Changing a nanobody's interface with a bacterial monooxygenase

The target was a bacterial antibiotic biosynthesis monooxygenase.

Target sequence: MAHTQQVDLIFRYKVKDGMDDIFQNYLDIVLALVQEKEPYVLEYSIFKQADGSYLQHERYINEDAVVQHLNVTAEGQKYFHLAADILDVMAVGETNAEFWKQFEGPHFVRYSRLHQLQRA

Starting nanobody, numbered sequentially along the chain: EVQLVESGGRLVRTGGSLRLSCAASGFTFSFRSMGWFRQAPGKEREVVAAIEARGGLTWHADFVKGRFTISRDNAKNTVYLQMNSLKPEDTAVYYCAAQSFFGFSLKEEDYAYWGQGTQVTVSS

In silico complex, binder last:
């Protein structure tokens, strides 16, 4: 019986003063690519808190899909990196420790899936 | 095991040029932004230059702008610092560092892996 290999990335970040237009370029490029070219991306949601910080939830069919997303959206990612300061990054789900070891650092936390309930 | 090994530091005269290299292993190099930092005796370590994981974005501190150029070769897992028009105040230990996740940060605390450093000395 196959088990889900789904992984999620959860980012918290702030957009730097004066960088709203650059951040919008990121959204315009990457959201279009995810919708048009990346069926292995199952969720790509961006939320804003009243204090101006953001939470972004990305869900992938597996860890290879994360790599593909980074390759496909590389041009758009540079706008994110210019416009935003990352506060926290979490990886959750089927998280292979060897895969995520290469991305670990301060502010990065990895959680392995313990339980999941999903409606049909 | 993650390793960053700097090389190329030496004694040079004012106005001279020097190229530093940093060989990386033990992680997916092309997914990490890289930085060069320096620390002169008795001073805090400071960011000199940074380069985004795919090489599409670079940043240079104002005190080196126009003189130093960061670059990377992802096929060779190597980041470089080309240093031109060197001044005595550029004398320091230079460190290569890898950022902890996909972002592009100039903050020292966001860099997870560090080399042991290479000494650059600029004489009159």
């Amino acid at each position: 019986m196959a088990h889900t290999q789904q992984v999620d990335l959860i980012f918290r970040y702030k957009v730097k003063d004066g960088m709203d237009d650059i951040f919008q370029n990121y959204l315009d490029i990457v959201l279009a690519l995810v919708q048009e070219k990346e069926p292995y991306v199952l969720e790509y949601s961006i939320f804003k808190q009243a204090d101006g910080s953001y939470l972004q939830h990305e869900r992938y069919i597996n860890e290879d899909a994360v790599v593909q997303h980074l390759n496909v959206t590389a041009e758009g990612q540079k706008y994110f990196h210019l416009a935003a300061d990352i506060l926290d990054v979490m990886a959750v789900g089927e998280t292979n420790a060897e895969f995520w070891k290469q991305f670990e650092g301060p502010h990065f936390v990895r959680y392995s899936r313990l339980h999941q309930l999903q409606r049909a | 095991e993650v390793q960053l090994v700097e090389s190329g530091g030496r004694l040079v005269r004012t106005g001279g040029s020097l190229r530093l290299s940093c060989a990386a292993s033990g992680f997916t190099f092309s997914f990490r932004s890289m930085g060069w930092f320096r620390q002169a005796p008795g001073k805090e370590r400071e960011v000199v230059a940074a380069i985004e994981a795919r090489g599409g974005l670079t940043w240079h501190a104002d005190f080196v702008k126009g003189r130093f150029t960061i670059s990377r070769d992802n096929a060779k897992n190597t980041v470089y610092l080309q240093m031109n028009s060197l001044k005595p105040e550029d004398t320091a230990v230079y460190y290569c560092a890898a950022q902890s996740f996909f972002g592009f940060s100039l903050k020292e605390e966001d860099y997870a892996y560090w080399g042991q450093g290479t000494q650059v000395t600029v004489s009159s």

All structures and outcomes described here were predicted by a model, and none was measured in an experiment.

The first design, F31R in the binder's CDR1, scored far below the starting sequence. F31 had rested against target V67, L70 and F103, whereas the arginine version could not be placed reliably. A charged side chain was probably a poor substitute for a ring on this hydrophobic patch.

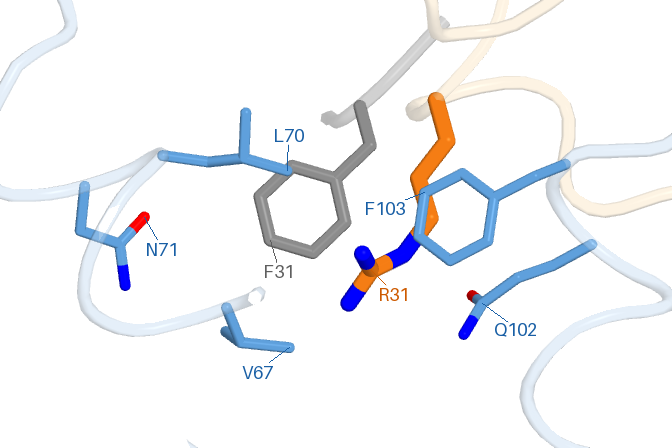
F31R beside target V67, L70 and F103, with the old side chain gray, the new one orange and target residues blue. In every panel, a dashed line is a polar contact in that particular model; some don't hold up in repeat predictions, and the text doesn't count them.

G26R/G56V scored about level with the parent sequence and was not kept. Neither glycine nor arginine at binder position 26 made lasting contact. In CDR2, valine leaned on target K78, which G56 had only grazed, but binder T28 lost its hydrogen bond to target Q102.

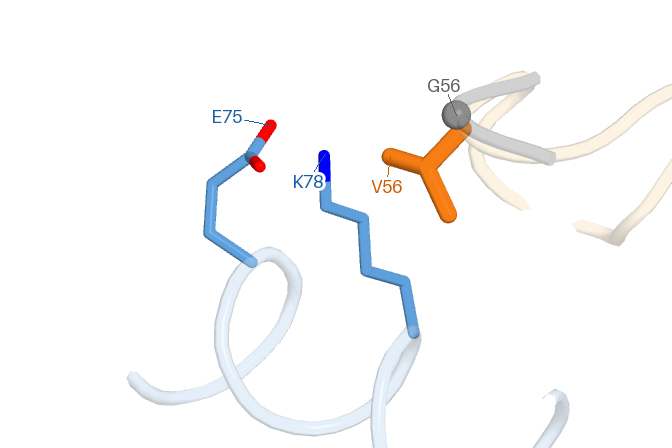
G56V near target E75 and K78.

F31I/R32Y/F101T came out behind in the prediction and had no dependable binding geometry. It removed the binder's rings at 31 and 101 along with R32, which had hydrogen-bonded to the backbone of target Q102 and lain against target F103. Any of these losses could have mattered.

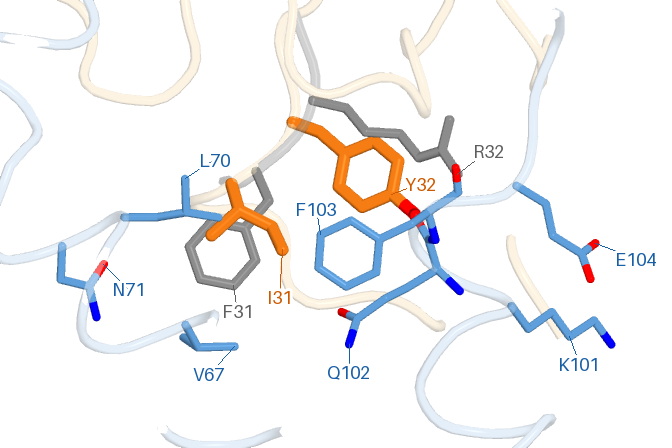
R32Y and F31I with target V67, L70, Q102 and F103.

With S100E/F101L in CDR3, predicted binding was essentially unchanged. S100 had touched target G105; glutamate also reached target P106 and H107, hydrogen-bonding to the histidine's backbone and side chain. Leucine settled against target F103, which F101 had only brushed. The added contacts brought no net benefit, and the parent sequence stayed.

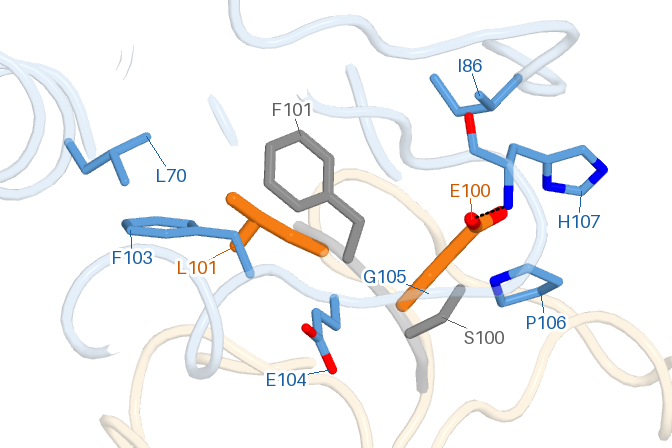
S100E and F101L with target F103, G105, P106 and H107.

F31S was predicted to bind far more weakly, and the model found no convincing placement for it. Small, polar serine presumably could not cover target V67, L70 and F103 as the ring had.

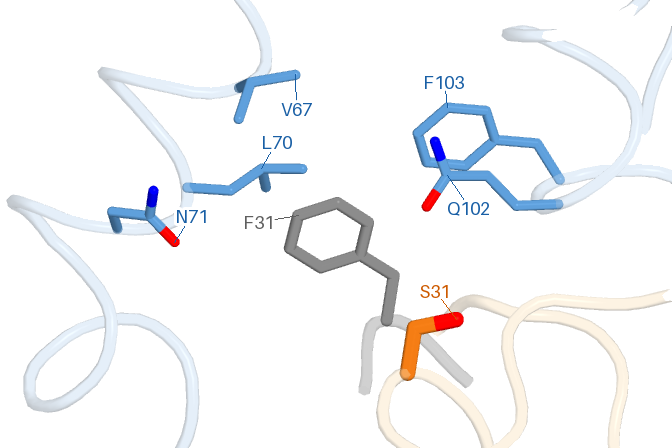
F31S facing target V67, L70 and F103.

G103Y, in CDR3, was superior by the score and was carried forward. Glycine had scarcely reached target H81 and I86, while tyrosine lay against target I86 and H107, suggesting that its ring filled unused space. Its neighbours shifted too: binder F101 took over from F102 on target L70, and binder S100 left target G105 to hydrogen-bond with the backbone of target F103.

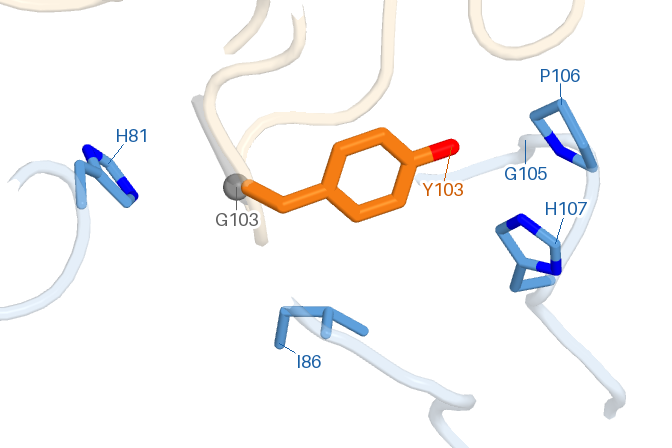
G103Y among target H81, I86, P106 and H107.

Tried on this new parent sequence, F31R scored about the same and was not adopted. Arginine gave up the ring's contact with target V67 but stayed against target Q102 and F103, forming a hydrogen bond to Q102 as binder T28 lost its own. Binder Y103 may have anchored the complex enough to tolerate a previously costly change.

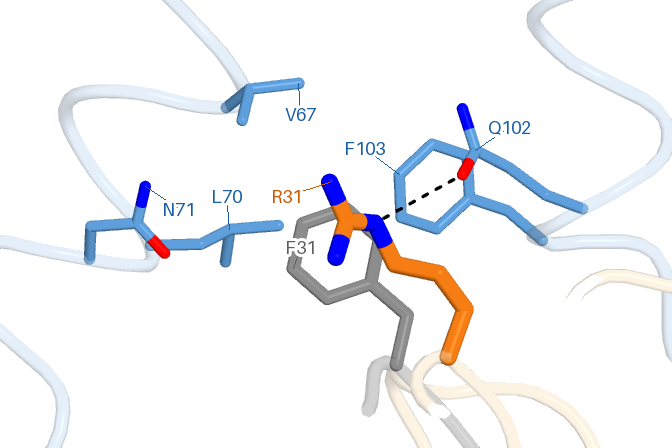
F31R with target V67, Q102 and F103.

S100N/F104T was predicted to destabilize the complex greatly, and no reliable arrangement emerged. Binder S100 had hydrogen-bonded to the backbone of target F103, and binder F104 had leaned on target H81. Asparagine may have fitted poorly, or threonine may have been too small to replace the ring.

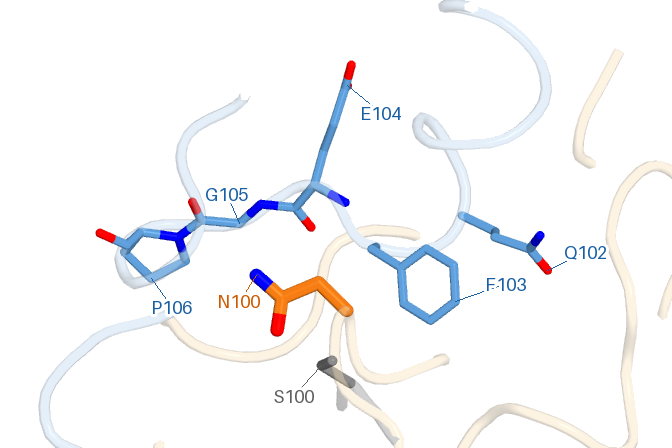
S100N alongside target F103, E104 and G105.

R32S/E52Q came out far behind in the prediction. R32 had hydrogen-bonded to the backbone of target K101, Q102 and E104, whereas serine hardly reached Q102. Glutamine kept E52's contact with target H81, adding a hydrogen bond there and a contact with target K78. Losing arginine, whose long side chain can donate to several backbone carbonyls, seemed the likelier cause, though it was not tested alone.

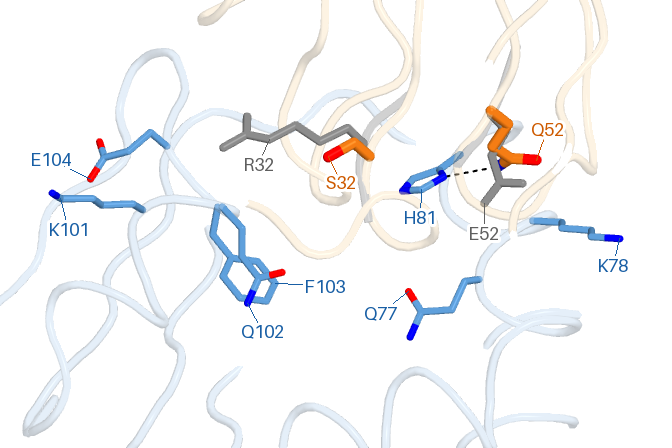
R32S and E52Q with target K78, H81, K101, Q102 and E104.

F31I scored far below the parent sequence. Phenylalanine had spanned target V67, Q102 and F103, but the isoleucine design could not be positioned with confidence. Hydrophobicity alone was apparently insufficient, perhaps because the branched side chain lacked reach.

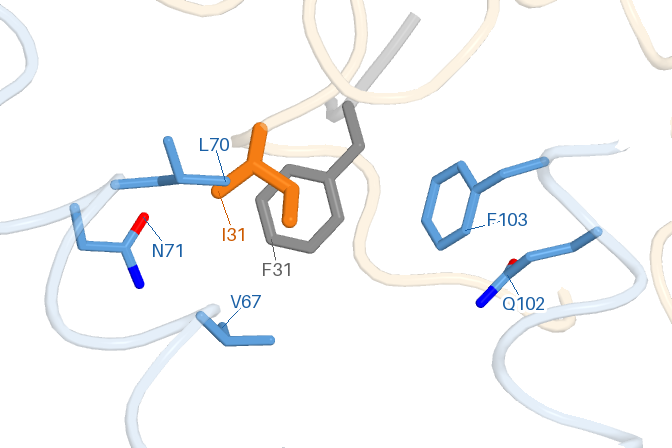
F31I next to target V67, Q102 and F103.

F101N/F104K/D110L was far inferior by the score, with no trustworthy structure. Binder F101 had contacted target L70, Q77 and F103, binder F104 had touched target H81, and binder D110 had hydrogen-bonded to target H107. Making the rings polar and the aspartate nonpolar probably mismatched these surfaces, but the effects could not be separated.

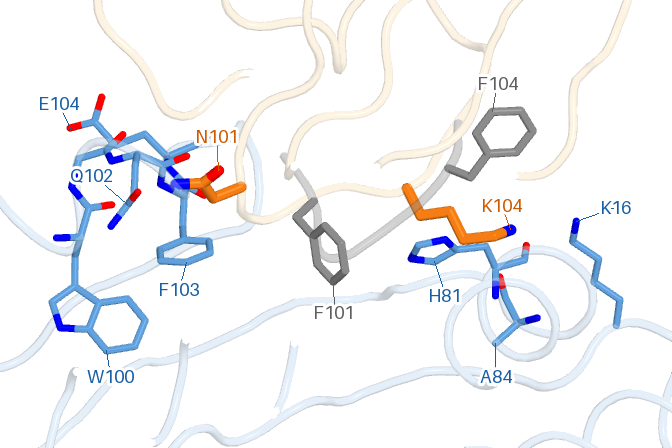
F101N and F104K laid onto the parent sequence's pose, with target H81, A84, W100 and F103.

T28H/R54Q was predicted to bind more weakly. Histidine preserved threonine's contact and hydrogen bond with target Q102. Glutamine touched target A74 but lacked R54's hydrogen bond to target N71. Meanwhile binder F31 slid from target Q102 and F103 toward L70 and N71, a rearrangement that may have contributed.

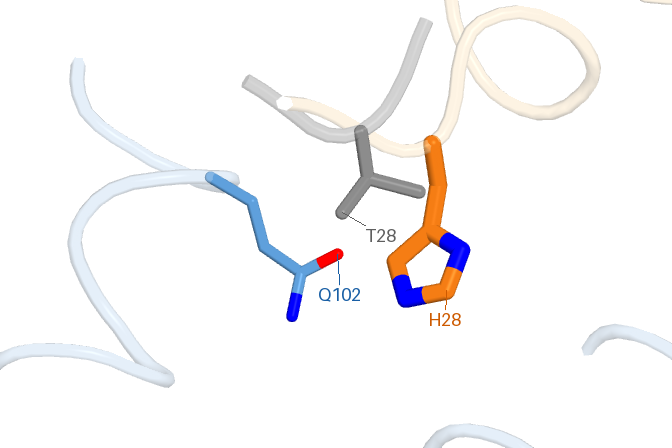
T28H beside target Q102.

F31Y/R54F came out ahead in the prediction, and both changes joined G103Y in the parent sequence. Tyrosine retained the ring's contacts with target V67, Q102 and F103. At binder position 54, a hydrogen bond to target N71 gave way to packing against target L70 and N71, and binder E52 gained a hydrogen bond to target H81. Covering the nonpolar leucine plausibly helped, although neither change was isolated.

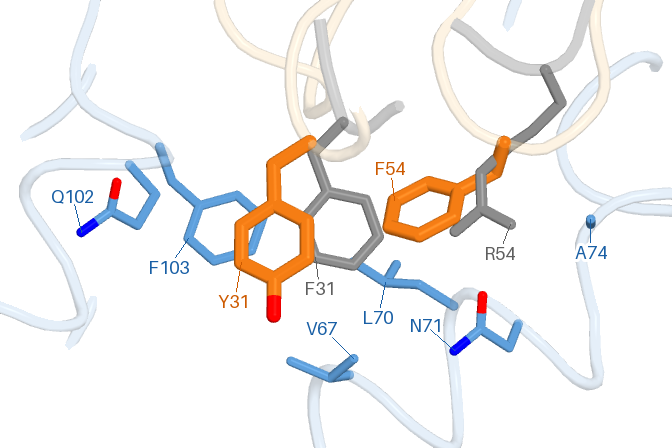
F31Y and R54F with target V67, L70, N71, Q102 and F103.

Y31R then scored far below the parent sequence. With the ring gone from target V67, Q102 and F103, the model settled on no clear binding mode. Binder Y103 was still present, so it evidently did not guarantee tolerance of arginine here.

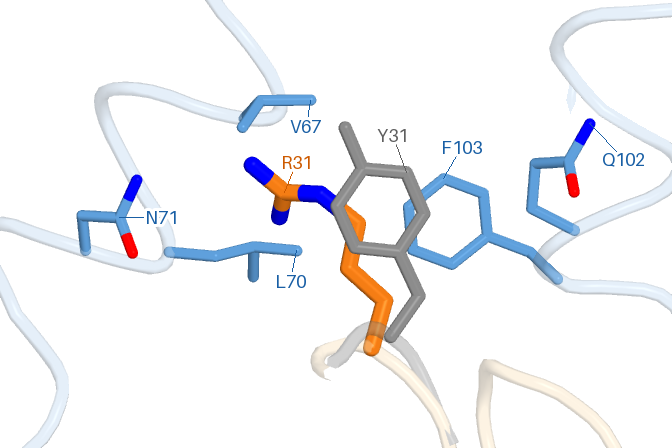
Y31R laid onto the parent sequence's pose, with target V67, Q102 and F103.

For Y31R/F101Y/A112L, the prediction was much weaker binding. Arginine left the tyrosine's patch to hydrogen-bond with target N71. Binder Y101 touched target F103 in place of L70, Q77 and H81, and binder L112 newly reached target E104. Since Y31R alone had been so costly, it could have masked any benefit from the others.

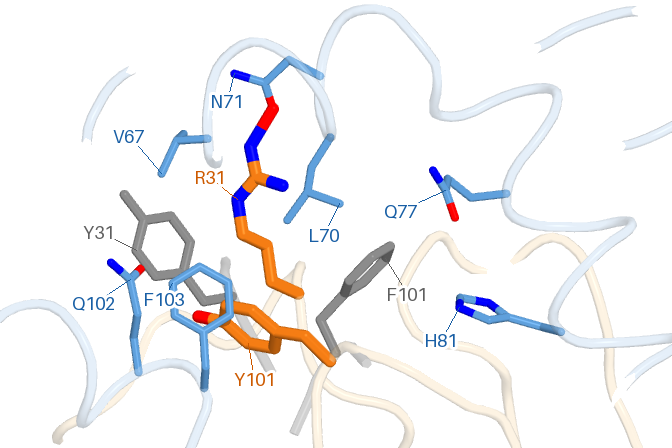
F101Y and Y31R among target L70, N71, Q77, H81 and F103.

Y31R/Y111F was far inferior by the score. Arginine touched target V67 and hydrogen-bonded to target Q102 but missed target F103, while binder F101 lost its packing against target Q77 and H81. Binder position 111 made no lasting contact with either side chain, again pointing to arginine as the probable cause.

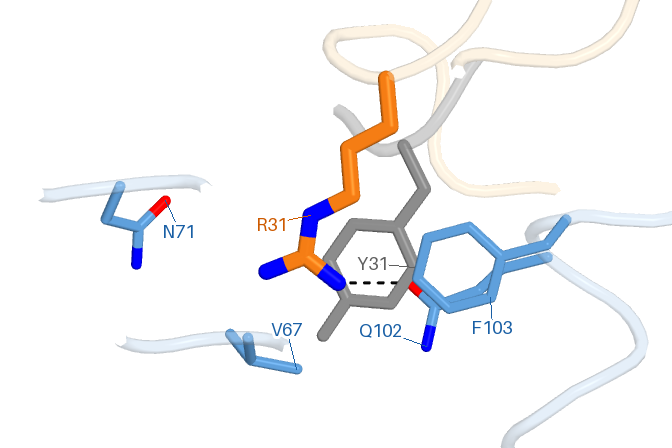
Y31R near target V67, N71, Q102 and F103.

S33N/F101Y/A112L was predicted to bind more tightly and was kept. With binder Y31 present, Y101 held the old phenylalanine's contacts with target L70, Q77 and H81, including its backbone hydrogen bond to H81, and added target F103. Leucine reached target E104, which alanine had not, and asparagine just grazed target H81, where serine had made no steady contact. Binder Y103 and D110 also regained target H107. Broader coverage may explain the gain, but no single change could be credited.

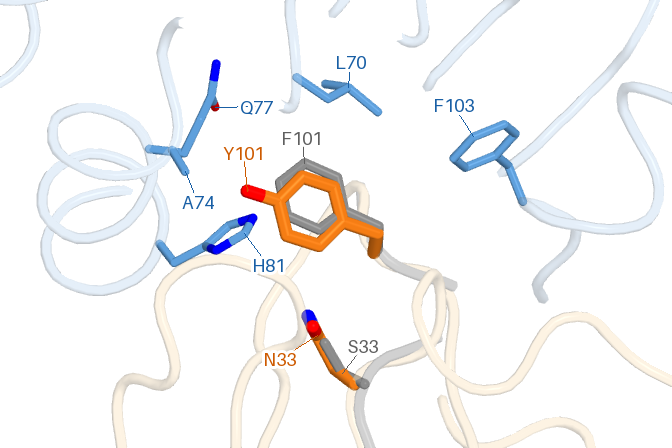
F101Y and S33N with target L70, Q77, H81 and F103.

This design was the best overall and scored far above the start, with a confidently predicted interface. It carried F31Y/S33N/R54F/F101Y/G103Y/A112L.

Final sequence: EVQLVESGGRLVRTGGSLRLSCAASGFTFSYRNMGWFRQAPGKEREVVAAIEAFGGLTWHADFVKGRFTISRDNAKNTVYLQMNSLKPEDTAVYYCAAQSYFYFSLKEEDYLYWGQGTQVTVSS

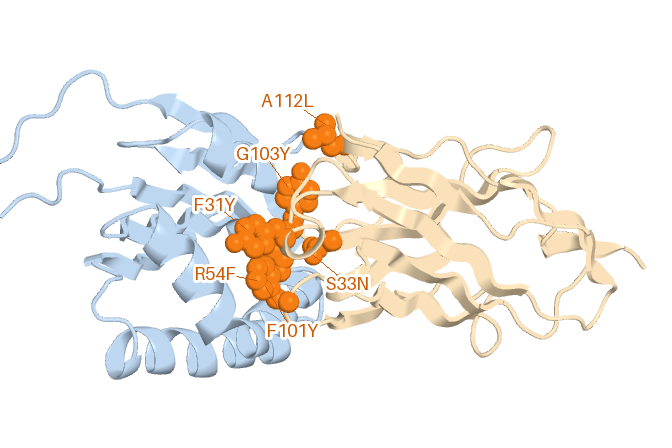
The whole final complex, with the target pale blue, the binder pale orange and side chains that differ from the start as orange spheres.

Against this target, the predictions favored a largely aromatic binding surface. In CDR1 and CDR2, that meant a ring at 31 over target V67, Q102 and F103, paired with phenylalanine at 54 on target L70 and N71. In CDR3, it meant a ring at 101 along target L70, Q77 and H81, and tyrosine at 103 against target I86 and H107, the only change that improved the prediction when made alone. Binder F102, never varied, sat among target L9, F11, L70, V89, W100, F103 and F108, while binder F104 and L112 covered target H81 and E104, respectively.

Around these rings, the favored design had hydrogen bonds from binder R32 and S100 to the target backbone, and from binder T28, E52 and D110 to target Q102, H81 and H107, respectively. The predictions argued against serine or isoleucine at binder position 31, and against arginine there in all but one background. They also disfavored combinations that removed binder R32 or replaced the binder's rings at 101 or 104 with polar, nonaromatic side chains.